Changing an antibody against a bacterial DUF3717 protein

A glutamate sits on one of this target's helices, and the starting antibody meets it with an arginine, a proline and a phenylalanine. The target is a bacterial DUF3717 domain-containing protein, and the binder is an antibody Fv, a pair of heavy and light variable domains. Every structure and binding effect described here is computed rather than measured.

The target sequence is: MAATITREQITAALERCCNANPASGPGHKLHPDASRMADLFGVMLRHGRHAVELAAVEPDIQEAINRWAAD

The starting design is: VH: QVQLVQSGAEVKKPGSSVKVSCKASGGTSSSEATSWVRQAPGQGLEWMGGIVPSSGKTNYAQKFQGRVTITADESTSTAYMELSSLRSEDTAVYYCARRGPSNKGPFTLDVWGQGTMVTVSS VL: QSVLTQPPSVSGAPGQRVTISCTGGNSNNGNGILFHWYQQLPGAAPKLLIYGNDKRLSGVPDRFSGSQSGTSASLAITGLQADDEADYYCQSYDLSVQEKFFGGGTQLTVL

The predicted pose of the binder on its target:
Amino acid sequence: MAATITREQITAALERCCNANPASGPGHKLHPDASRMADLFGVMLRHGRHAVELAAVEPDIQEAINRWAAD
Amino acid sequence: QVQLVQSGAEVKKPGSSVKVSCKASGGTSSSEATSWVRQAPGQGLEWMGGIVPSSGKTNYAQKFQGRVTITADESTSTAYMELSSLRSEDTAVYYCARRGPSNKGPFTLDVWGQGTMVTVSS
Amino acid sequence: QSVLTQPPSVSGAPGQRVTISCTGGNSNNGNGILFHWYQQLPGAAPKLLIYGNDKRLSGVPDRFSGSQSGTSASLAITGLQADDEADYYCQSYDLSVQEKFFGGGTQLTVL
């Protein structure tokens, strides 16, 4: 388990989640895990942060990242 | 090194369908999505949709929903794109493409097939 | 529908610097936008140059660079060479409709 996670690692996890849970046609909502990861990514981008300590991330976002992380 | 090899050029009549194949070799992961992108003569790139071969799950651009069907045969490492109800404006080069390792370049397409010219004429 | 707007053409002399802009819509507003850049030489498939706004793929010369500010991205090419003459596309991803989408392309001419 990584002590920090980068913007690139979050977007890779986000891609895996979106690939596993594609929208079929209009109106499909984003998977809850993807929504959580996108929220963190947006904050990091707006504040110029390239990495965060994983333990400092909200637990449900931490769990979402771990479910979709590559090894 | 990953390579994508596509089926040959096709000439089709309006109203018919076309099915293009894309065979992957060189250590590809079946859990990585394969996309289809087209380019009409003198025009830009247009993403059509993609498939994750291991699960068969697909995602289609809204513009093509209902006309495009993307499938995969994991045993042959081959993806297929079928476009139905062809019109002259569907004349284009059709590419398959996929991204590299998940830690580098998410949501990108860094491995491309050679392209398949599909000409729709009466 | 998400739109990435690029100038249709740009030009520069050998050795000069050019930039190509890519301005996105609001579909990823507030969730972050990463831009990717492709080069397409005549008769060839597109080739990824820059990913994640500013990361060069292995083998891409450092005279190619990318940047992002707000909903806009820019590709810069310094030390312009004749074989840089190509079409350049930006690309992003719209989470709300889960689609990849490309800009209209920019034809770079080296004069």

Numbering runs sequentially along each chain, not by an antibody scheme, and binder residues are labelled heavy or light. That glutamate is target E15, and its three partners are heavy R99, P106 and F107 in the CDR-H3 loop. CDR-H2 lies against target N19 and P22, while CDR-L1 reaches target F41 and R46.

Is a variant with S to I at heavy position 102 at least as good as the starting design? No, it is predicted to fall far short. This CDR-H3 serine has no steady contact with the target, yet with isoleucine the binder cannot be placed reliably. The contacts do not explain the loss.

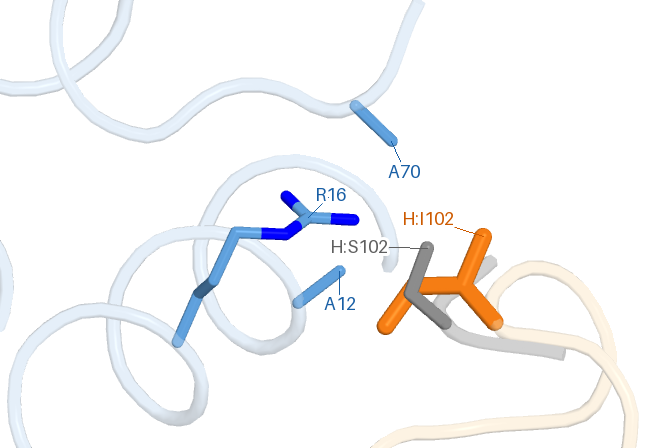
S to I at heavy position 102, with the old side chain in gray, the new one in orange, and target A12, R16 and A70 in blue. Throughout, dashed lines are the polar contacts of just the one model drawn; the description keeps to bonds found in a majority of the models.

After N to R at light position 31, does the binder attach better? Yes, it is predicted to attach far better. The asparagine, in CDR-L1, only brushes the helix running from target A38 to R46. Arginine forms a salt bridge with target D39, hydrogen-bonds to S35 and rests against A38. Its length and positive charge probably turn a loose approach into a specific pairing. This variant becomes the running best.

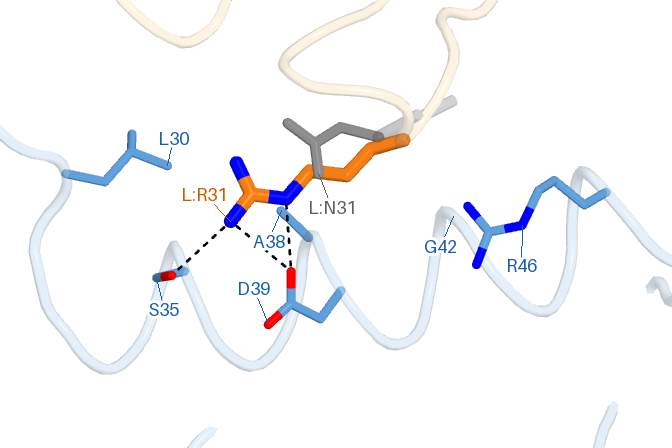
N to R at light position 31, with target S35, A38, D39 and R46.

Is Q to W at light position 98 likely to gain or lose affinity? It is expected to lose a great deal. This CDR-L3 glutamine lies against target P22 and A23 and hydrogen-bonds to the backbone of N21 and A23. With tryptophan, no dependable binding arrangement emerges. A bulky ring is presumably a poor substitute for a slim amide that can both donate and accept hydrogen bonds.

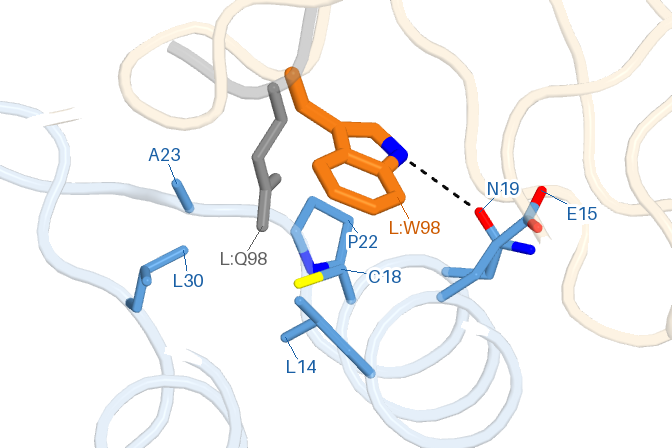
Q to W at light position 98, with target C18, N19, P22 and A23.

Does R to F at heavy position 99 outperform the running best? No, it underperforms badly in the prediction. The CDR-H3 arginine leans on target E15 and forms a salt bridge with it. Phenylalanine has no charge to offer that glutamate, which may be why the variant's position on the target becomes uncertain.

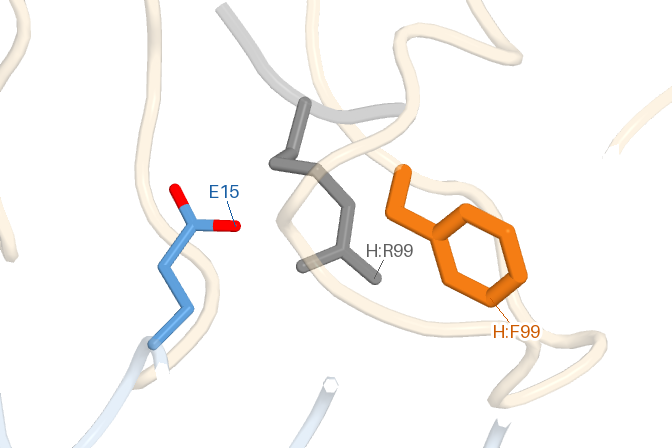
R to F at heavy position 99, with target E15.

Does L to M at light position 95 clear the bar set by the running best? No, its predicted binding falls far below it. The CDR-L3 leucine sits against target L14, whereas methionine touches L30 and A38 instead. Both side chains are hydrophobic, so the branched shape of leucine and its fit to target L14 seem to matter.

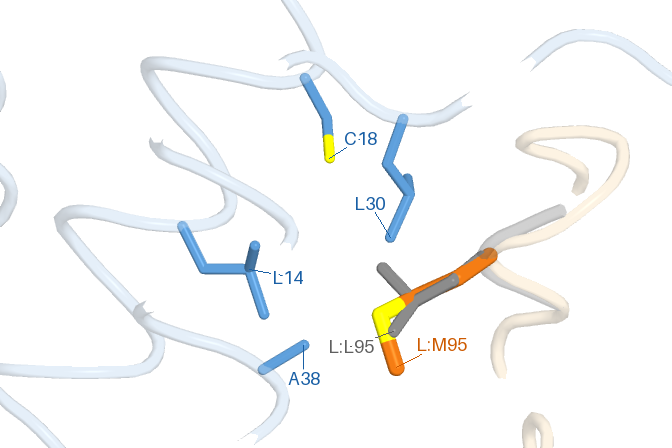
L to M at light position 95, with target L14, C18, L30 and A38.

Does the binder hold on better after F to L at heavy position 107? No, its modelled hold is much weaker. The CDR-H3 phenylalanine covers target T11, L14 and E15, and its backbone hydrogen-bonds to E15. The leucine variant finds no convincing placement, perhaps because the smaller side chain cannot cover the same stretch of helix.

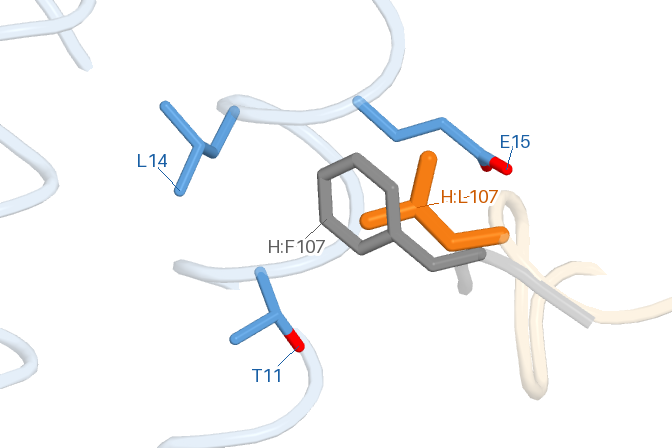
F to L at heavy position 107, laid onto the earlier design's pose, with target T11, L14 and E15.

Should F to H at heavy position 107 raise or lower affinity? It is predicted to lower it sharply, again without a trustworthy complex. Histidine keeps a flat ring but is smaller and more polar. Taken with the leucine result, this suggests that the patch around target L14 favors a ring that is both large and hydrophobic.

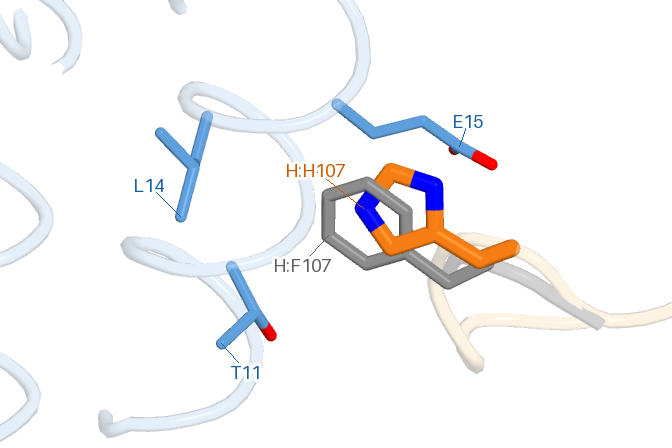
F to H at heavy position 107, laid onto the earlier design's pose, with target T11, L14 and E15.

Does I to M at light position 33 beat the running best? Yes, it is predicted to bind better. Both side chains, in CDR-L1, only graze target F41 and L45, so the contacts leave the gain unexplained. Flexible methionine may simply settle more easily beside this hydrophobic patch. The change is carried forward together with light R31.

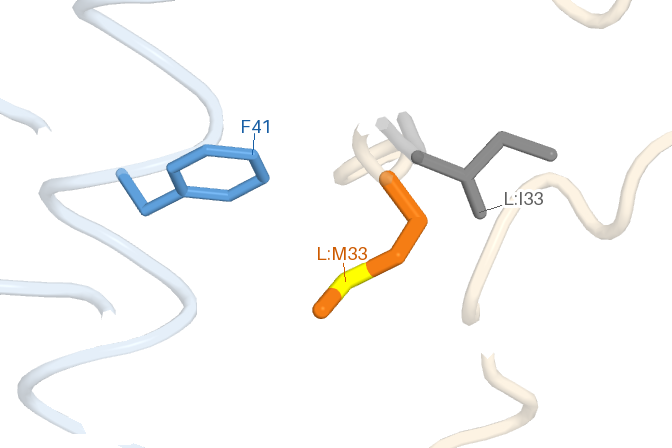
I to M at light position 33, with target F41.

Does S to K at heavy position 31 measure up to the running best? Yes, the prediction is about level. Neither residue makes lasting contact with the target from this CDR-H1 position. Elsewhere, light M33 settles against target F41 and heavy P106 loses touch with target E15. With no clear gain, the change is not kept.

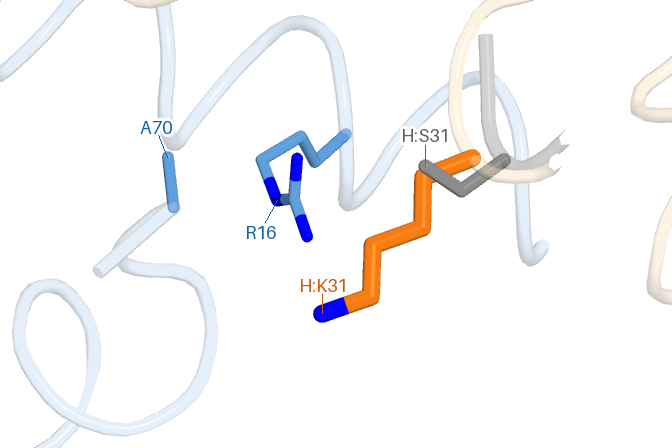
S to K at heavy position 31, with target R16 and A70.

After P to G at heavy position 106, does the binder attach more firmly? No, it is predicted to attach far less well. The CDR-H3 proline nestles against target E8, T11, A12 and E15, while glycine merely skims target R67 as the binder shifts. Heavy R99 no longer rests on target E15, and light G30 and R31 lose their hydrogen bonds to target R46 and S35. Proline probably supplies both a fitted surface and a stiff loop.

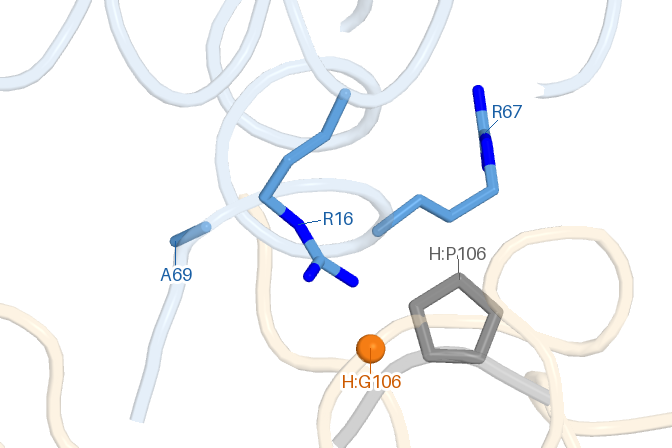
P to G at heavy position 106, with the old binder laid onto the new pose beside target R16, R67 and A69.

Is K to E at light position 55 likely to gain or lose affinity? Probably neither, as predicted affinity holds. This CDR-L2 lysine forms a salt bridge with target E8 in the starting design, but in the running best it only grazes target H50. Glutamate makes no steady contact, while light M33 gains one with target F41. The position seems too peripheral for charge reversal to matter, and the lysine stays.

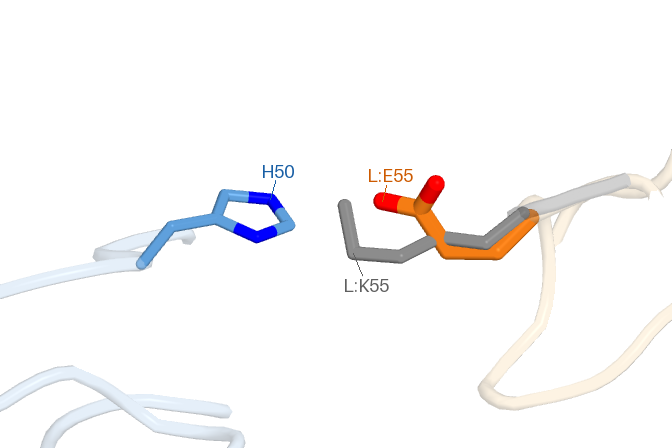
K to E at light position 55, with target H50.

Does K to L at heavy position 57 outperform the running best? No, its computed binding is far worse. The CDR-H2 lysine rests on target P22. Leucine keeps that contact and adds target A20, and light L95 picks up target L30. These contacts do not account for the drop, though losing the positive charge may contribute.

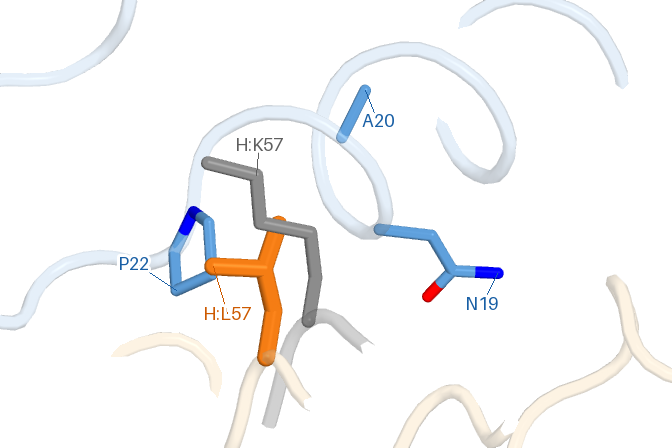
K to L at heavy position 57, with target N19, A20 and P22.

Is G to L at light position 32 at least as good as the running best? No, it is predicted to fall short. The CDR-L1 glycine hardly reaches target F41 and L45, whereas leucine presses against L45. Heavy K57, light M33 and light L95 also gain contacts. However, light G30 loses its backbone hydrogen bond to target R46, and heavy N59 leaves target P22. Making room for a side chain may distort the loop.

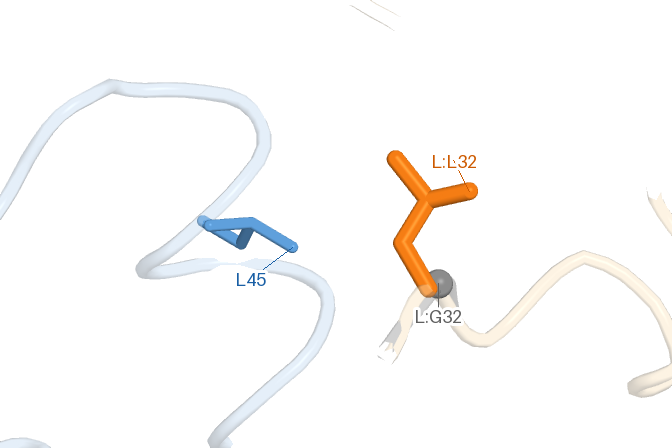
G to L at light position 32, with target L45.

Does the binder attach better with P to E at heavy position 106? No, its predicted attachment is much poorer. Glutamate keeps the proline's contacts with target T11, A12 and E15 and adds a hydrogen bond to T11, but no longer lies against E8. Light M33 also meets target F41. A negative charge near target E15 is probably unwelcome, and the glycine result suggests that proline's rigidity counts too.

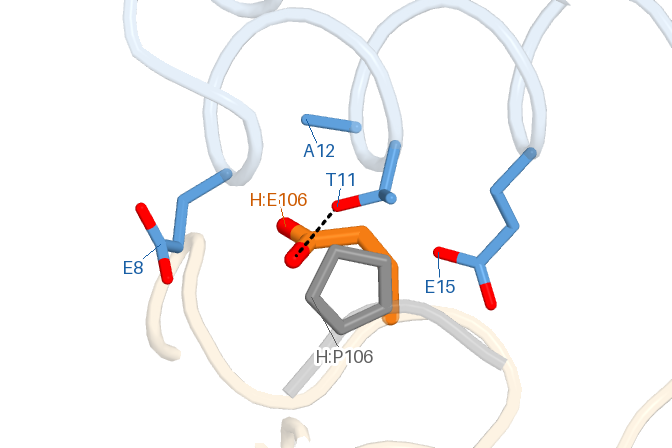
P to E at heavy position 106, with target E8, T11, A12 and E15.

Would R to W at light position 31 gain or lose affinity? A large loss is predicted. Tryptophan lies against target T11, L14, A38 and F41, giving up the arginine's bonds to S35 and D39. Some contacts appear elsewhere, but light G30 loses its bond to target R46 and heavy N59 parts from target P22. Since asparagine also does far worse than arginine, the charged, polar pairing looks more valuable here than bulk.

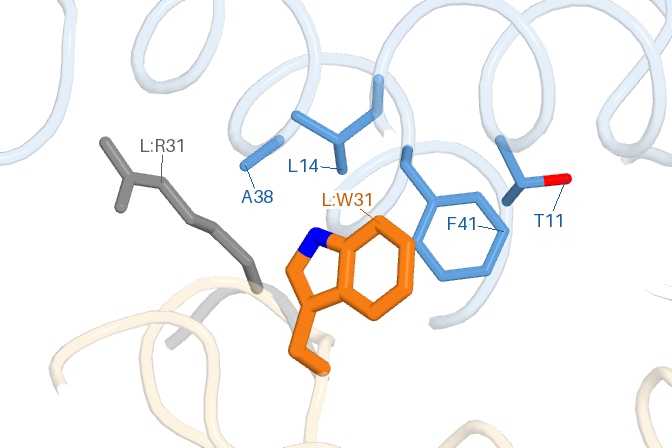
R to W at light position 31, with the old binder laid onto the new pose beside target T11, L14, A38 and F41.

Does G to D at light position 30 outdo the running best? No, it is predicted to do far worse. The backbone of this CDR-L1 glycine hydrogen-bonds to target R46. Aspartate, despite its complementary charge, only brushes that arginine. The binder shifts, heavy N59 leaves target P22, and light R31 and Q98 lose hydrogen bonds to target S35 and N21. The loop may need a backbone shape that glycine adopts most easily.

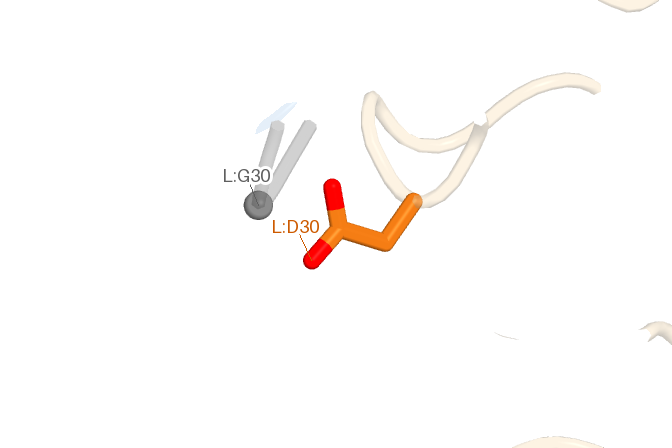
G to D at light position 30, with the old binder laid onto the new pose and no target residue close enough to draw.

The best design overall carries N to R at light position 31 and I to M at light position 33, and is predicted to bind far better than the start, with a confidently modelled interface. Its sequence is: VH: QVQLVQSGAEVKKPGSSVKVSCKASGGTSSSEATSWVRQAPGQGLEWMGGIVPSSGKTNYAQKFQGRVTITADESTSTAYMELSSLRSEDTAVYYCARRGPSNKGPFTLDVWGQGTMVTVSS VL: QSVLTQPPSVSGAPGQRVTISCTGGNSNNGRGMLFHWYQQLPGAAPKLLIYGNDKRLSGVPDRFSGSQSGTSASLAITGLQADDEADYYCQSYDLSVQEKFFGGGTQLTVL

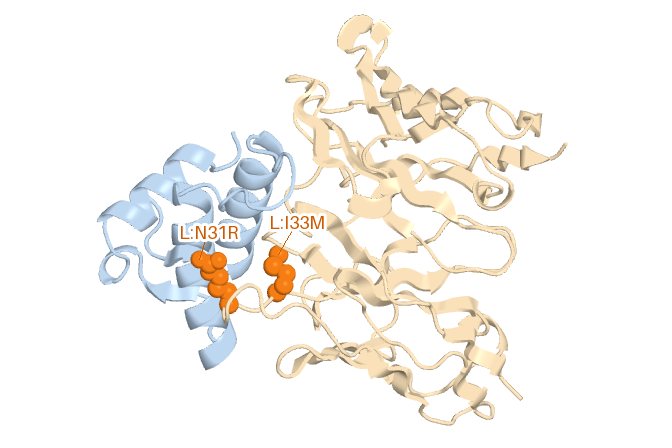
The whole final complex, with the target in pale blue, the binder in pale orange, and light R31 and M33 as orange spheres.

The predictions favor a binder that answers this target's acidic residues with arginines, heavy R99 for target E15 and light R31 for target D39. Along the helix from target E8 to E15, they favor closely fitted nonpolar shapes: a rigid proline at heavy 106, a phenyl ring at heavy 107 and a branched leucine at light 95. At the loop around target P22, they prefer the hydrogen-bonding amide of light Q98 and the lysine at heavy 57. Near target F41, L45 and R46, they favor glycines at light 30 and 32 and methionine at light 33.

Heavy 31 and light 55 tolerate the charged replacements tried, but heavy S102 shows that a residue without steady contacts is not always free to change. The predictions argue against trading polar partners for hydrophobic bulk, placing another acid beside target E15, or giving those CDR-L1 glycines side chains, even when the change brings new contacts.